# A minibinder interface with a cyanobacterial putative transcriptional regulator

The starting design is an 86-residue minibinder that rests a helix and a pair of strands against a putative transcriptional regulator from Cyanobacteriota.

Target sequence: MAKKPLSPLKKLRMLQNLTQKELADILGVTQDTVANWERGRAIPRLTIPQFKTLLVVLKVAPEELPDDFSPPRTYSEDTSIMQSEDN

Starting binder: SNNNSSSLLNPKKKLGPGRYRIEIVKDGEKDKEPLRLEIILELEGKSVEEIVEDAVRQIREKYGVELSEDDIEAIAFIVEQILKAQ

Co-folded model of the target and the binder:
Amino acid sequence: MAKKPLSPLKKLRMLQNLTQKELADILGVTQDTVANWERGRAIPRLTIPQFKTLLVVLKVAPEELPDDFSPPRTYSEDTSIMQSEDN
Amino acid sequence: SNNNSSSLLNPKKKLGPGRYRIEIVKDGEKDKEPLRLEIILELEGKSVEEIVEDAVRQIREKYGVELSEDDIEAIAFIVEQILKAQ
């Protein structure tokens, strides 16, 4: 499950020295929610304020944050979740 | 206050040429408290992989902590950012 692609969220979060709980508290979600985003078990659903907050705390431009936190649109389309391009 | 006000990167303290003390956060397992793990990075003449292996070894020796593959890859990313900021 935790194969080759590292969750983009996890690496950005750890770069800013934030635990999952700290990030979750900042965003107003549960720690499990952040953990599931990082594991690719759930598609992130952020309000606009949460998204803006995420950019600020991770210190990234919007293009540096992936469309979702699961594996990117690669060719490993072993699951149907890789259709994020349609959204 | 928990933020690293200066360098846009992980909180670190330069100890000398190519030598840094940094802190790595590791989320707790099964609702346990997270850990803050201090390591010494020695960048001179080393590849990212060598630096990361040394960091993992330090954490294992100092704290008795086993890092996941994801944690190790995150450390590699952090090391790469520090190298770029040299």

All structures and binding effects here are computed predictions, not measurements. Residues belong to the binder unless marked as the target's.

On helix 3, A74, F77, I78 and Q81 cover target K11, M14 and L15. D70 and E73 lie against target L6, and D71 forms a salt bridge with target K10. P11, E23, V25 and P34 gather around target N17 and T19, while D27 and R36 pair with target R13 and E22, respectively.

## Strand 3 and helix 1

The L9M/R36H mutant's predicted affinity for the target falls sharply. L9 has no stable contact, but R36 reaches target E22, and the shorter, mostly neutral histidine probably cannot keep that salt bridge. The mutant has no reliable modelled placement, so its contacts are unknown.

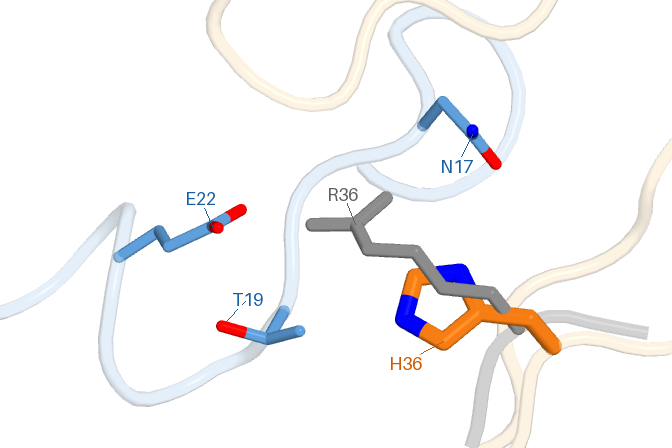
R36H near target N17, T19 and E22, with the old side chain gray, the new one orange and target residues blue. Only one of the repeated predictions is pictured each time, with dashes for its possible hydrogen bonds; the description keeps to bonds found in a majority of the models.

L8R with E49D leaves an about equally good predicted binder, and the starting design remains the running best. L8 grazes target Q16, and arginine adds only glancing contact with target L18 and K59. Position 49, on helix 2, does not engage the target as either acid.

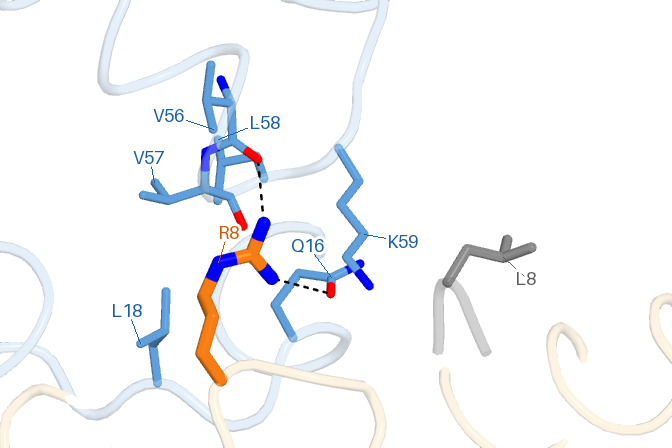
L8R near target Q16, L18 and K59, with the old binder laid onto the new pose.

## The near end of helix 3

Carrying P11K and A74D, the binder is expected to attach less firmly. P11 originally rests on target N17 and A74 on target M14, but the mutant's position is uncertain. A carboxylate against nonpolar methionine is a plausible cost, though the pair does not isolate it.

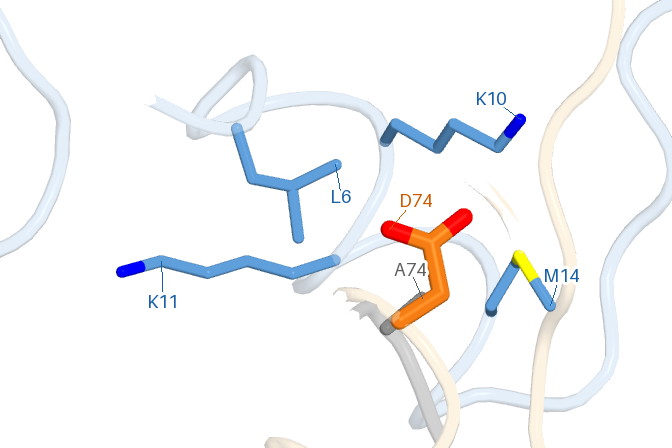
A74D laid onto the earlier design's pose, near target L6, K10, K11 and M14.

Next to the running best, the D71N/A74L mutant is predicted to bind worse. No dependable pose emerges. Asparagine removes the charge paired with target K10, and leucine, although hydrophobic, may be too large for alanine's place against target M14.

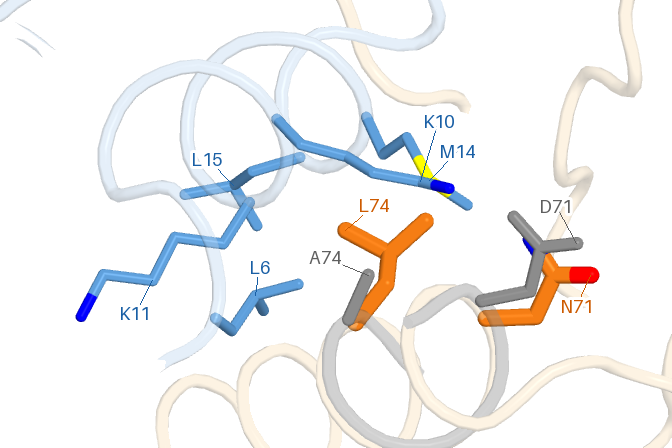
A74L and D71N laid onto the earlier design's pose, near target K10, K11 and M14.

## The strands and their surroundings

In the presence of N10W and I24N, modelled binding appears diminished. N10 only brushes target L15 and N17, and I24 target M14 and N17. These faint contacts do not explain the loss, and the new ones cannot be assigned.

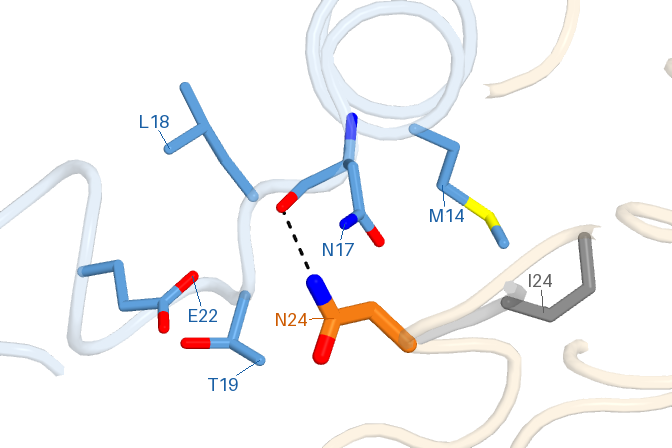
I24N near target M14, N17 and L18.

Benchmarked against the running best, the V25Y/R36Y mutant ranks far lower for predicted binding. Its placement is unresolved. A tyrosine ring may crowd target N17 and T19, where valine fits, and tyrosine at 36 offers no positive charge to target E22.

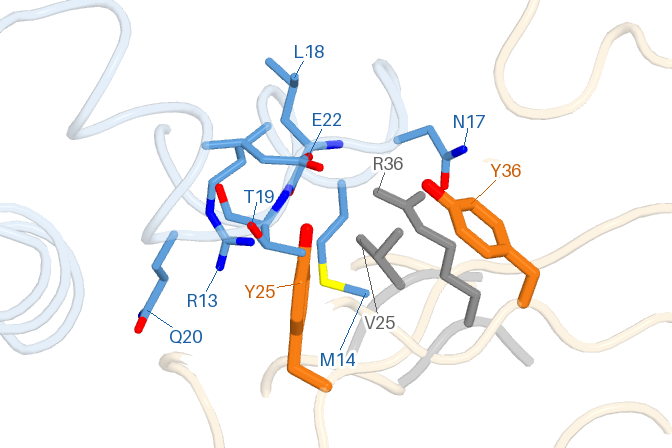
V25Y and R36Y laid onto the earlier design's pose, near target N17, T19 and E22.

The N4D/D27L/D71W mutant's computed affinity drops steeply. N4 has no lasting contact, but D27 pairs with target R13 and hydrogen-bonds to the backbone of target Q20, while D71 pairs with target K10. Losing these acids is a likely cause, although no trustworthy pose confirms it.

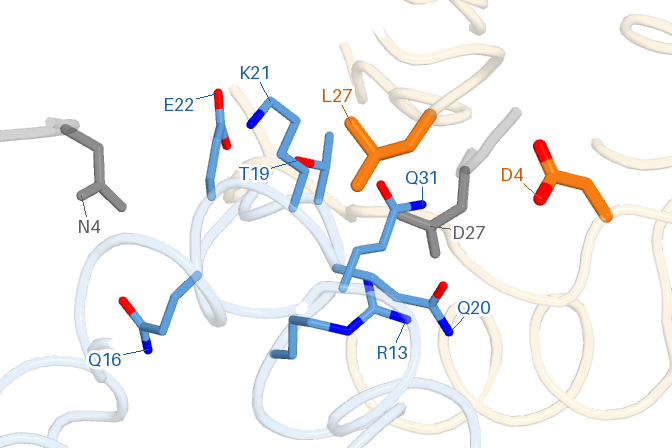
D27L and N4D laid onto the earlier design's pose, near target R13, Q16 and Q20.

V25Y with D70W leaves a much weaker predicted binder, without a settled orientation. Tyrosine may again crowd the target loop at N17, and tryptophan adds bulk where D70 meets target L6 and K10. V25Y has now accompanied two large losses, each time with another plausible cause.

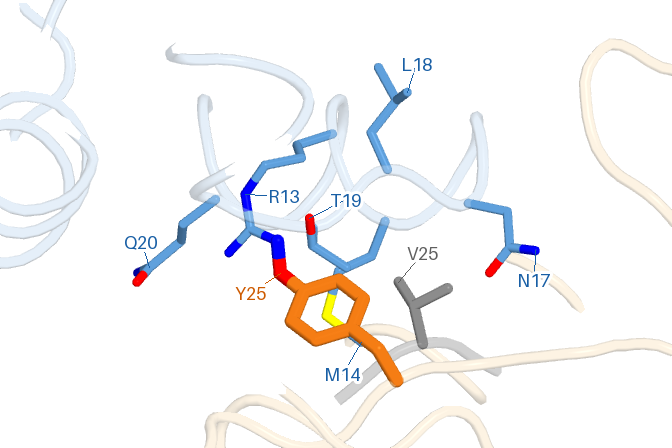
V25Y near target N17, L18 and T19.

## The hydrophobic patch and its periphery

Carrying F77Y and I78M, the binder is expected to attach far less firmly. F77 lies against target K11 and L15, and I78 against target M14 and L15. The mutant cannot be placed reliably, but an added hydroxyl or a longer, unbranched side chain could disturb a close nonpolar fit.

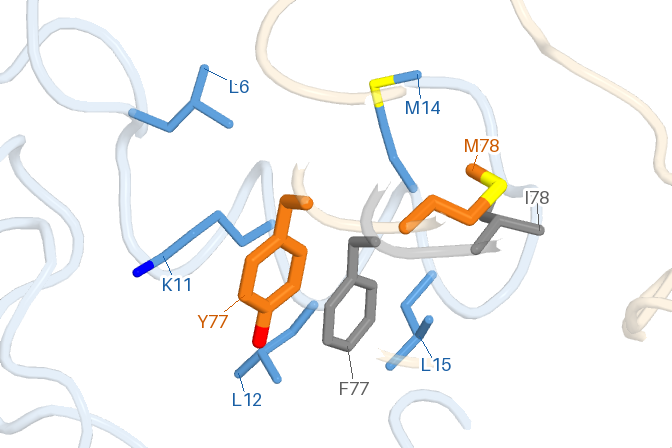
F77Y and I78M near target K11, L12, M14 and L15.

The E38P/E53K mutant is predicted to bind better than the running best, and takes its place. Neither position holds a target contact before or after, but R36 gains a hydrogen bond to the backbone of target N17. Proline may adjust strand 3 near R36, although its effect cannot be separated from that of E53K on helix 2.

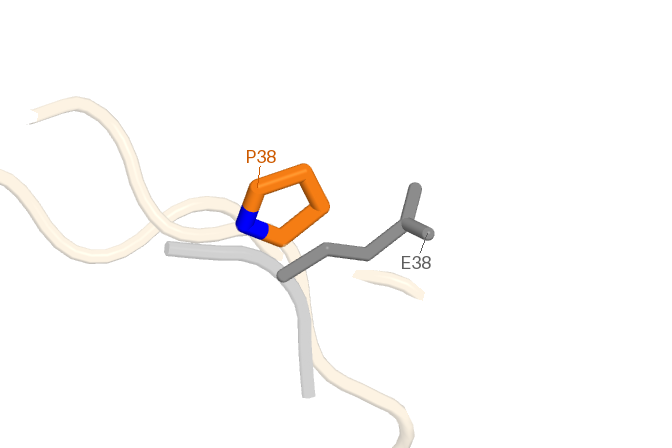
E38P on the binder, with no target residue close enough to be drawn.

With P34N and Q81F present, modelled binding appears reduced. Loop position 34 still meets target T19, and position 81 on helix 3 still meets target L15, so the contacts offer no explanation. A more hydrophobic side chain beside leucine does not guarantee a gain.

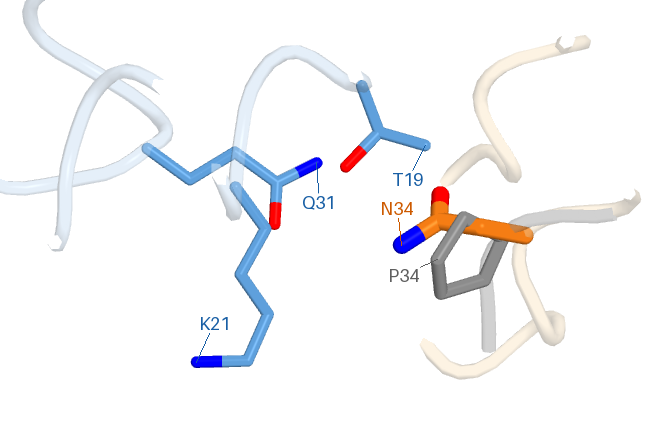
P34N near target T19, K21 and Q31.

## The acidic rim

Against the running best, the K32E/D71E mutant ranks higher for predicted binding, and both replacements are carried forward. Loop position 32 forms no stable contact with either charge. E71 gives up the salt bridge and only skims target K10 and M14, while D70 now pairs with target K10. That lysine may need an acidic partner without needing it at position 71, though K32E could also contribute.

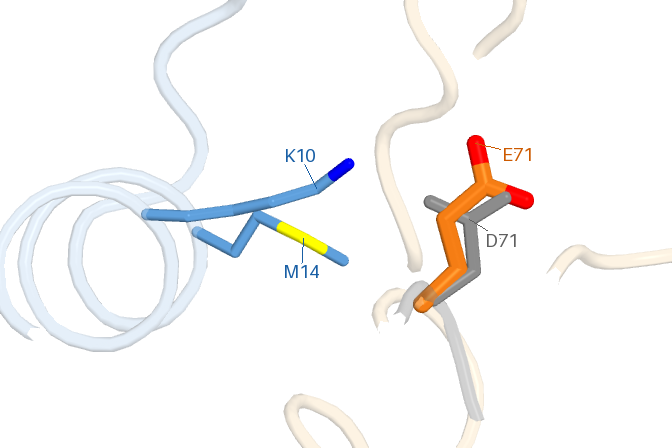
D71E near target K10 and M14.

The I24M/E73D mutant's predicted affinity decreases greatly, and its pose is uncertain. I24 makes only marginal contact with target M14, whereas E73 lies along target L6. Aspartate keeps the charge but may be too short for that packing, or methionine may disturb strand 2.

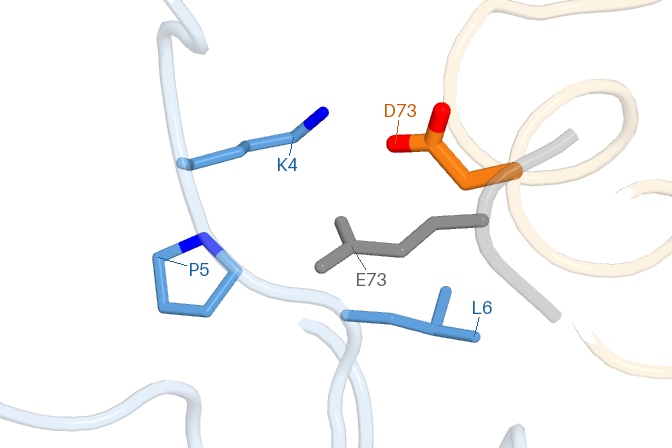
E73D near target K4, P5 and L6.

D27A with G28R makes a much weaker predicted binder, with no clear binding mode. Alanine can supply neither the salt bridge to target R13 nor the side-chain hydrogen bond to target Q20, echoing the mutant containing D27L. G28 scarcely reaches target Q31, but replacing glycine could also restrict the loop.

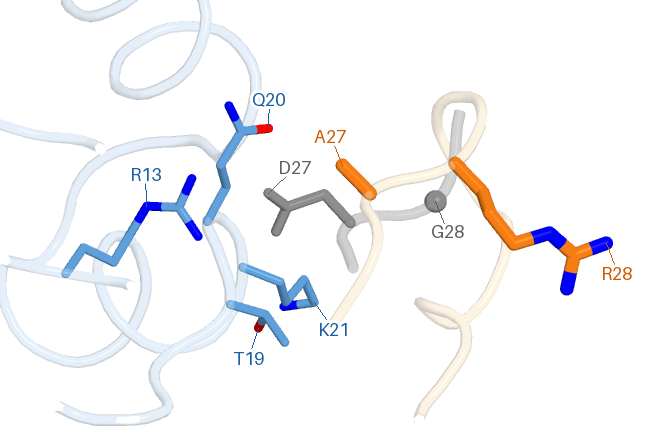
D27A and G28R laid onto the earlier design's pose, near target R13, T19, Q20 and K21.

## Around target N17

Carrying P11K, E49D and V52A, the binder is expected to attach more firmly, and this mutant becomes the running best. Lysine keeps proline's contact with target N17, while positions 49 and 52 stay off the interface. Elsewhere, E69 gains a hydrogen bond to the backbone of target K4, and A74 now meets target K11. No single replacement can be credited, but tolerance of P11K here points toward A74D as the cause of their earlier joint loss.

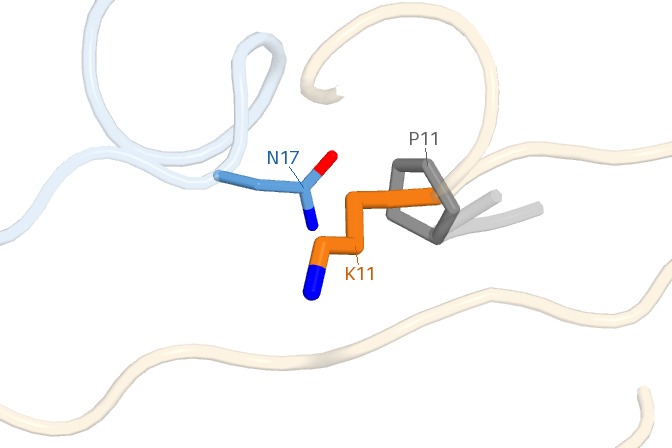
P11K beside target N17.

Next to the running best, the E23N/R36H/Q81Y mutant is predicted to bind far worse. N23 still touches target N17 but loses the backbone hydrogen bond. H36 touches target T19, trades the salt bridge with target E22 for a hydrogen bond, and no longer bonds to the backbone of target N17. Y81 stays on target L15. Although V25 gains contact with target L18, E69 releases target K4, and D70 loses its packing against target K4 and L6. Weaker polar anchoring along the strands may therefore shift helix 3 as well.

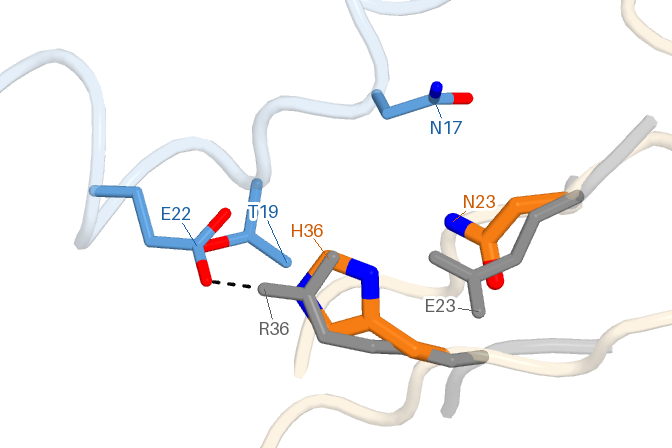
R36H and E23N near target N17, T19 and E22.

## The whole interface

The overall best design carries P11K, K32E, E38P, E49D, V52A, E53K and D71E. It is predicted to bind far better than the start, with a confidently modelled interface.

Final binder: SNNNSSSLLNKKKKLGPGRYRIEIVKDGEKDEEPLRLPIILELEGKSVDEIAKDAVRQIREKYGVELSEDEIEAIAFIVEQILKAQ

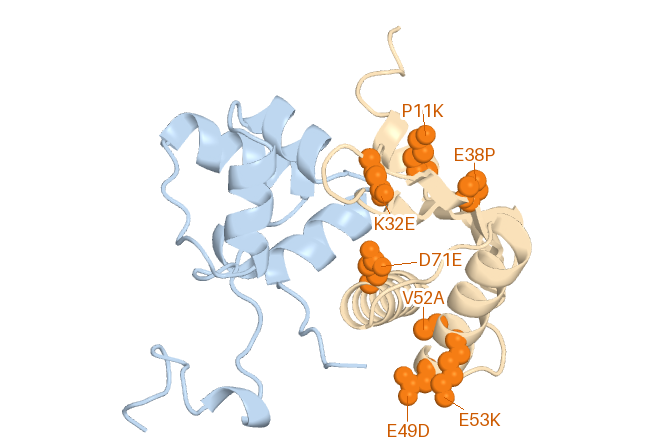
The final complex, with the target pale blue, the binder pale orange and side chains that differ from the start as orange spheres.

The predictions favor a closely fitted nonpolar face on helix 3: a small A74, an aromatic F77 and a branched I78 over target L6, K11, L12, M14 and L15, flanked by E73 and Q81. They favor acids at 69 and 70 toward target K4 and K10, and accept glutamate at 71. Along the strands and their loop, they favor E23 and a compact V25 at target N17, P34 at target T19, aspartate at 27 for target R13 and Q20, and arginine at 36 for target E22 and N17. L8 and K11 also rest on target N17.

Because every mutant combines replacements, these preferences remain inferences. The predictions argue against neutralizing D27 or R36, leaving target K10 without an acidic partner, adding bulk at 25, 70 or 74, charging 74, or reshaping 77 and 78. The predicted gains come from replacements at the edge of the interface or away from it, which preserve these anchors and coincide with new contacts made by unchanged residues.